# Nanobody replacements at the surface of RNA polymerase subunit omega

The target is omega, a small subunit of bacterial DNA-directed RNA polymerase.

Target sequence: MARVTVEDCLEHVDNRFELVMLSTKRARQLATGGKEPRVAWENDKPTVVALREIAEGIVTNEFIAAEEIVTEDPVFAAFEDENNEAV

Starting nanobody (VHH): QVQLQESGGGLVQPGGSLRLSCAASGTTEPVKNMGWYRQAPGKERELVASIYRSGRIYYAESVEGRFTISRDNVKNTLYLQMNSLKPEDTAMYYCRDYYYDSWGQGTQVTVSS

Modelled complex:
Amino acid sequence: MARVTVEDCLEHVDNRFELVMLSTKRARQLATGGKEPRVAWENDKPTVVALREIAEGIVTNEFIAAEEIVTEDPVFAAFEDENNEAV
Amino acid sequence: QVQLQESGGGLVQPGGSLRLSCAASGTTEPVKNMGWYRQAPGKERELVASIYRSGRIYYAESVEGRFTISRDNVKNTLYLQMNSLKPEDTAMYYCRDYYYDSWGQGTQVTVSS
């Protein structure tokens, strides 16, 4: 059982609501956003992997925001009057 | 930013032992979330073992009971003690730091008579 995972996560986020928000965003990055996890997969689903990343103190809201900007939105880069994306 | 340097690989007979080391540098804090991966010719890179900041340890099924991962926070060094080595353990072994997502250059382990 991963009983320690939620309690360990709460050492790194303010409350369960923020944990759900953070883990959901990260799980999406891992499942559909083409991001590599910052822990081993260990045959876990993206939602479990995201929780493990948070519990180990690696993934934060700042981390997720940086990952969303860098990797998967050439449309945002082109549309928002930003310079051409590196892709 | 962290630099990783593996060492301890070599040629060993089946049933033998090796101890791999991965020295981490370029940071003032100990690197705590790390793992060992390996890649044999013609195969995908696979997880061998991980150790995390919480102290949690994971082993791939193929190595559990034979390999032991450990960490020395004073030396900022990750270890992999490999016992009862088999020819199928032959691979390039890589150290990975999860926080910075950095990899070492690898150290070759060859198990052959």

Numbering is sequential along each chain. The site includes a target loop bearing R38, V39, A40 and E42, a helical E56 and the nearby I58. The binder's CDR2 lies against target E56 and E42, its CDR3 against target R38–A40, and its CDR1 against target I58. All structures and binding effects are computed rather than measured, and may be mistaken.

## Round 1: Y98→W/Y99→V

With Y98→W/Y99→V in place, the binder is predicted to underperform the starting design. Binder Y98 originally rests on target R38, V39 and A40, and Y99 on target I58. The variant has no reliable pose. Tryptophan may crowd the loop, but the two effects cannot be separated.

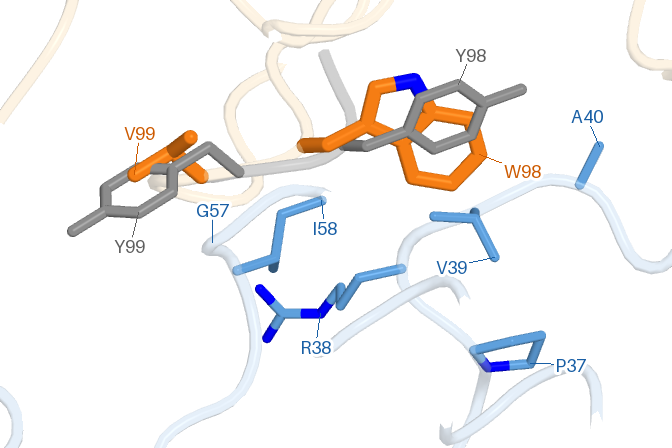
Y98→W/Y99→V near target R38, V39, A40 and I58, with old side chains gray, new ones orange and target residues blue. The close-ups each come from a single predicted structure, whose polar contacts are dashed; the description keeps to bonds found in a majority of the models.

## Round 2: Y98→L

Y98→L, compared with the starting design, produces tighter predicted binding and is carried forward. Leucine touches only R38 of the target loop and gains a backbone hydrogen bond to it. The pose shifts: binder Y58 reaches target A40, while binder Y52 loses hydrogen bonds to target E42 and R52. Binder R96 loses its bond to target P37 and approaches the like-charged target R38. The smaller side chain may let the backbone settle closer.

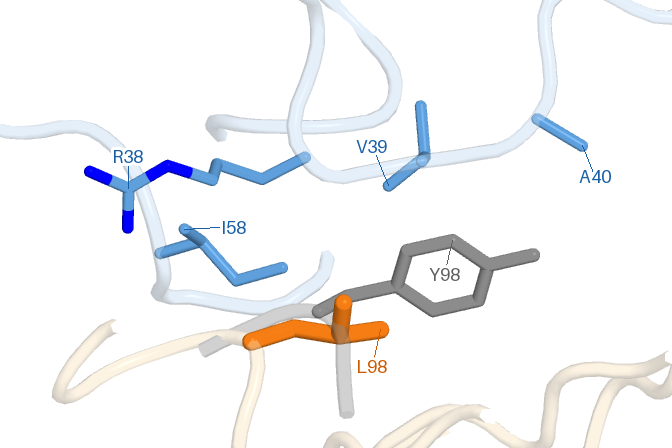
Y98→L beside target R38, V39 and A40.

## Round 3: Y52→T/L98→F/Y99→S

Computationally, the binder carrying Y52→T/L98→F/Y99→S binds very unfavorably compared with the best design so far. No dependable pose emerges. Threonine and serine probably fall short of target V39 and I58, respectively, and phenylalanine restores bulk beside target R38. Any of these could contribute.

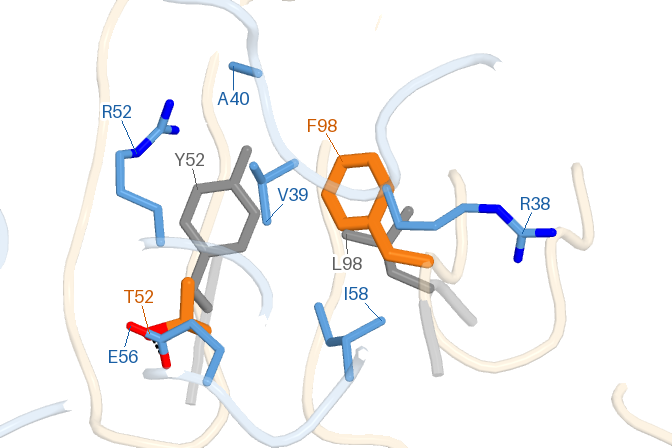
Y52→T/L98→F near target R38, V39, A40 and E56.

## Round 4: R53→Y/Y99→L

With R53→Y/Y99→L in place, the binder is predicted to outperform the best design so far, and both replacements stay. Binder Y53 keeps arginine's packing and backbone hydrogen bond with target E56 and adds contact with target H12, a plausible partner for an aromatic ring. Binder L99 still covers target I58 and regains a backbone bond to target R38. Either may supply the gain.

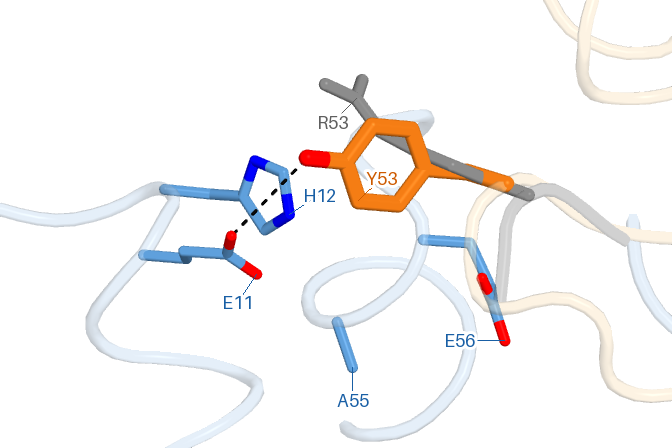
R53→Y beside target E11, H12 and E56.

## Round 5: Y52→F

Y52→F, compared with the best design so far, produces much looser predicted binding. Phenylalanine retains the packing on target V39 and E56 and even adds target I58, but the hydrogen bond to the target A40 backbone disappears. Only a hydroxyl has been removed, which suggests that this polar anchor outweighs extra hydrophobic contact.

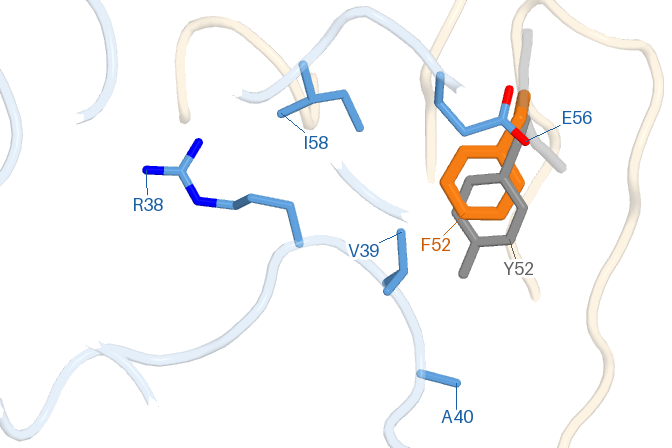
Y52→F among target V39, A40, E56 and I58.

## Round 6: G55→D/L99→R/Y100→V

Computationally, the binder carrying G55→D/L99→R/Y100→V binds favorably compared with the best design so far, and all three are retained. Binder position 55 makes no lasting contact in either form, and V100 only grazes target R38, where tyrosine had no steady contact. Binder R99 repeats leucine's contacts with target R38 and I58. The contacts do not explain the gain.

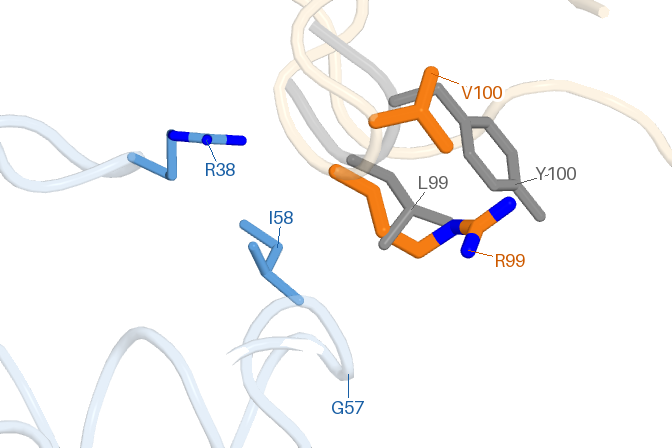
L99→R/Y100→V near target R38, G57 and I58.

## Round 7: N33→M/R96→E/R99→T

With N33→M/R96→E/R99→T in place, the binder is predicted to underperform the best design so far by a wide margin. Its placement becomes uncertain. Glutamate might relieve repulsion from target R38, but methionine cannot reproduce the hydrogen bond that binder N33 now makes to the target E56 backbone, and threonine offers target I58 a shorter chain. Individual effects are unresolved.

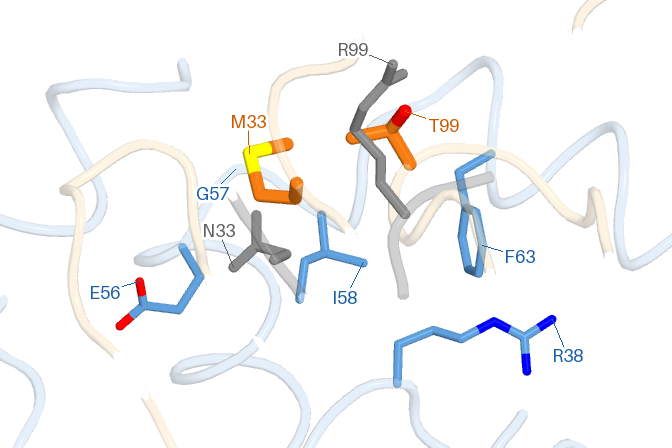
N33→M/R99→T near target R38, E56 and I58.

## Round 8: V100→D

V100→D, compared with the best design so far, produces about equivalent predicted binding, and valine stays. Both residues merely brush target R38, and aspartate forms no salt bridge with it. The position appears too peripheral for its charge to matter.

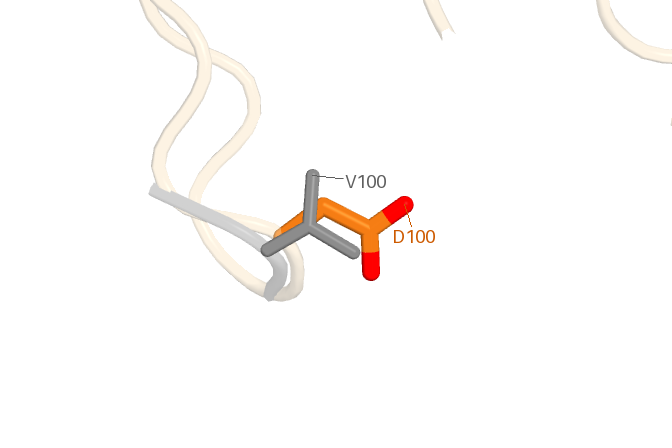
V100→D, with no target residue near enough to be drawn.

## Round 9: Y52→K/R99→Q

Computationally, the binder carrying Y52→K/R99→Q binds far less favorably than the best design so far. It finds no convincing pose. Flexible lysine is probably a poor substitute for a ring that holds a hydroxyl against target A40, although glutamine, replacing arginine over target I58, may also contribute.

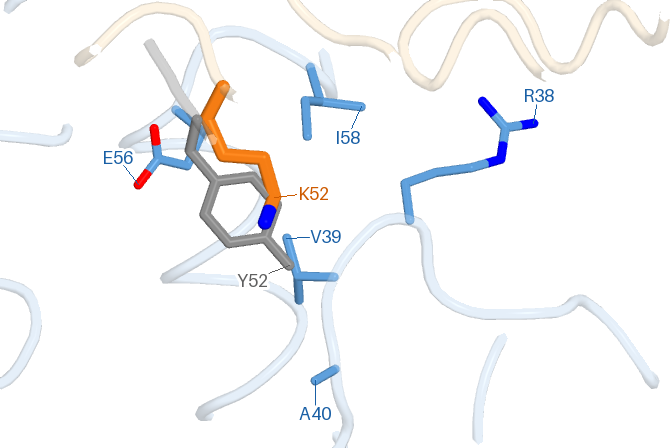
Y52→K near target V39, A40 and E56.

## Round 10: R56→Y/Y58→S

With R56→Y/Y58→S in place, the binder is predicted to fall far behind the best design so far. No trustworthy complex is obtained. By this stage binder R56 forms salt bridges with target D8 and E56 and a hydrogen bond to the target R3 backbone, while binder Y58 lies on target A40 and E42. Losing the charge, the ring at 58, or both could explain the result.

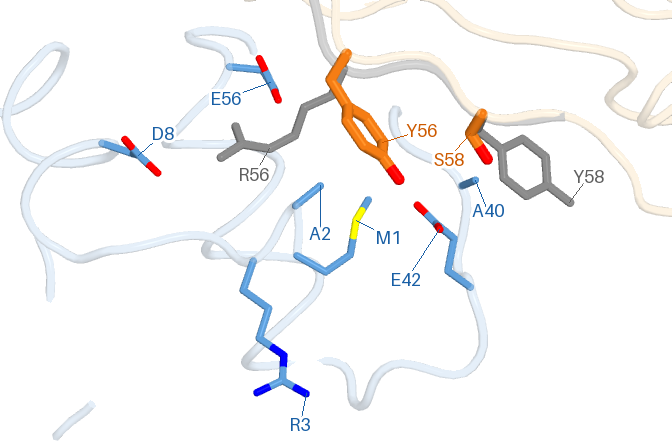
R56→Y/Y58→S overlaid on the earlier pose, near target R3, D8, A40, E42 and E56.

## Round 11: R99→Y

R99→Y, compared with the best design so far, produces looser predicted binding. Tyrosine keeps both the backbone bond to target R38 and the packing on target I58, so the contacts leave the difference unexplained. Arginine's positive charge may suit this generally acidic target.

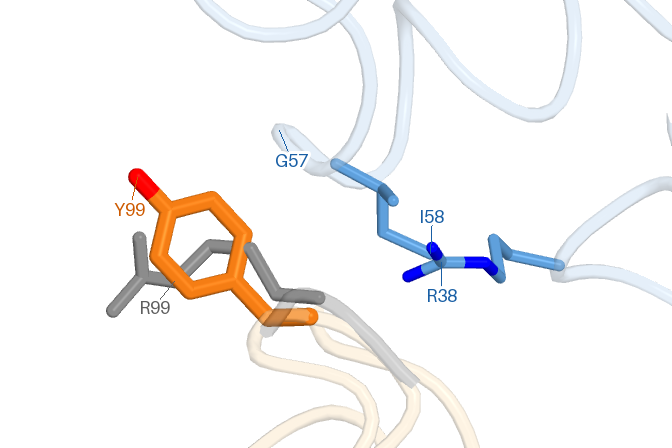
R99→Y beside target R38, G57 and I58.

## Round 12: Y52→R/S54→Y

Computationally, the binder carrying Y52→R/S54→Y binds very unfavorably compared with the best design so far. The pose is unresolved. The anchoring tyrosine is again removed, and a bulky ring replaces binder S54, which hydrogen-bonds to target E56 through both backbone and side chain. Either change could be disruptive.

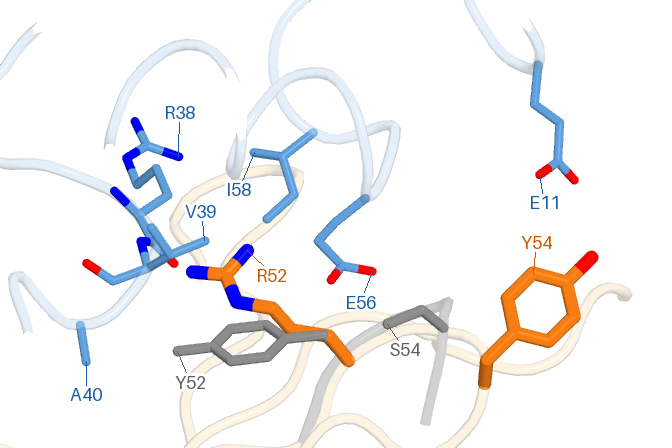
Y52→R/S54→Y overlaid on the earlier pose, near target E11, V39, A40 and E56.

## Round 13: Y53→H/Y58→R

With Y53→H/Y58→R in place, the binder is predicted to underperform the best design so far severely. It cannot be placed with confidence. Binder Y53 now packs against and hydrogen-bonds to target E11, which the shorter histidine may not reach. Arginine could in principle pair with target E42, but gives up the ring covering target A40. The cause is not isolated.

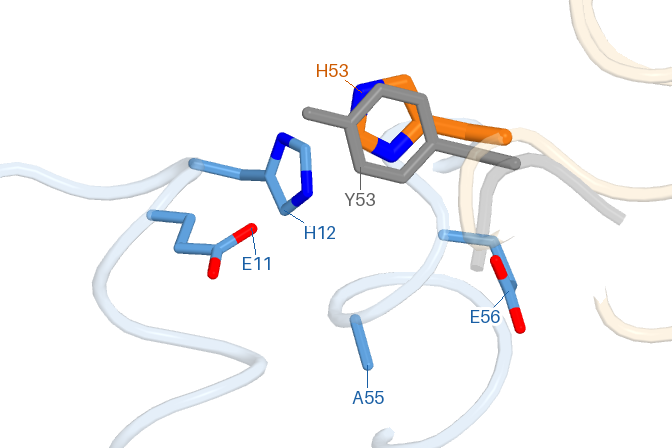
Y53→H beside target E11, H12 and E56.

## Round 14: Y53→F/R96→K

Y53→F/R96→K, compared with the best design so far, produces looser predicted binding. Binder F53 keeps target H12 and E56 but loses target E11, and binder K96 remains a like charge near target R38. The backbone bond to target R38 passes from binder R99 to V100, and binder D101 loses its packing and salt bridge there. The missing hydroxyl and the rearranged CDR3 are both candidate causes.

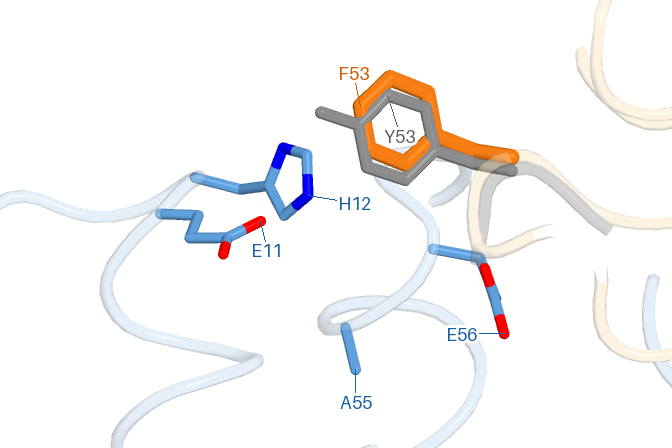
Y53→F beside target E11, H12 and E56.

## Round 15: S54→K/Y58→S/R96→K

Computationally, the binder carrying S54→K/Y58→S/R96→K binds far less favorably than the best design so far. No reliable arrangement is found. Since the previous round's variant keeps a pose with binder K96, suspicion falls more on losing the serine at target E56 or the ring on target A40 and E42.

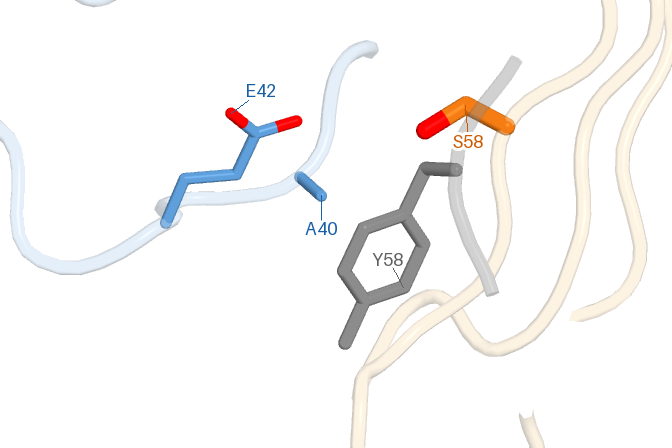
Y58→S beside target A40 and E42.

## Round 16: N33→A

With N33→A in place, the binder is predicted to perform far below the best design so far. Alanine still touches target I58 but loses the hydrogen bond to the target E56 backbone. Binder Y52 gains contact with target I58 and loses its bond to target A40, while binder Y53 lets go of target E56. The asparagine thus appears to hold CDR2 in register.

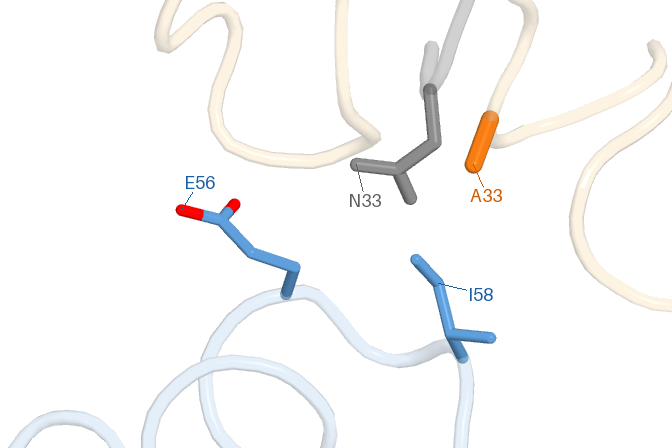
N33→A beside target E56 and I58.

## Round 17: R56→W/L98→Y

R56→W/L98→Y, compared with the best design so far, produces much looser predicted binding. No credible pose results. Tryptophan cannot form the salt bridges to target D8 and E56, and tyrosine reverses the favorable replacement of round 2. Both probably contribute.

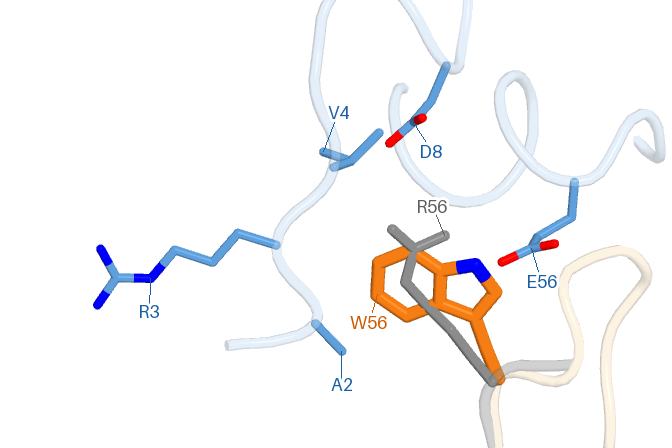
R56→W overlaid on the earlier pose, near target R3, D8 and E56.

## The resulting design

The best design overall comes from round 6 and carries R53→Y/G55→D/Y98→L/Y99→R/Y100→V. It is predicted to bind far better than the start, with a confidently modelled interface.

Final sequence: QVQLQESGGGLVQPGGSLRLSCAASGTTEPVKNMGWYRQAPGKERELVASIYYSDRIYYAESVEGRFTISRDNVKNTLYLQMNSLKPEDTAMYYCRDLRVDSWGQGTQVTVSS

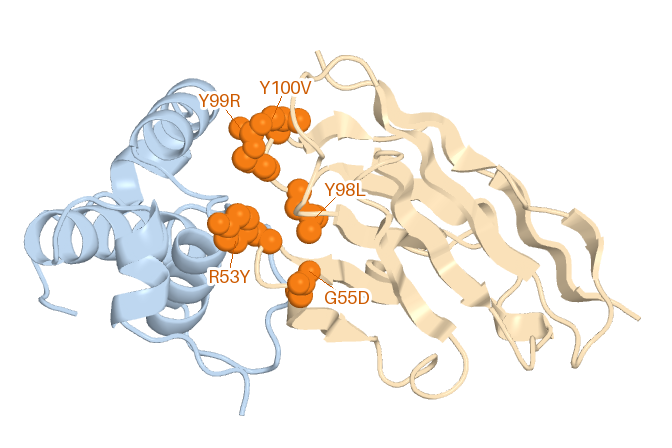
The final complex, with the target pale blue, the binder pale orange and side chains differing from the start as orange spheres.

## What the target wants from a binder

The predictions favor a polar network around target E56 and the neighboring loop. Single replacements give the clearest support for binder N33, whose amide bonds to the target E56 backbone, and binder Y52, whose hydroxyl appears to anchor target A40. In CDR3, they favor leucine over tyrosine at 98 and arginine over tyrosine at 99, where both backbones bond to target R38 and binder R99 covers target I58.

Evidence from combined replacements is less specific. It favors tyrosine at binder position 53 for target E11 and H12, a small hydrogen-bonding serine at 54, arginine at 56 for target D8 and E56, and tyrosine at 58 over target A40 and E42. Binder D101 supplies a salt bridge to target R38 but is never varied, and position 100 accepts valine or aspartate.

The predictions disfavor aromatic bulk at binder position 98, loss of the positive charge at 56 and, above all, removal of the hydrogen-bonding groups at 33 and 52, even when hydrophobic packing is preserved.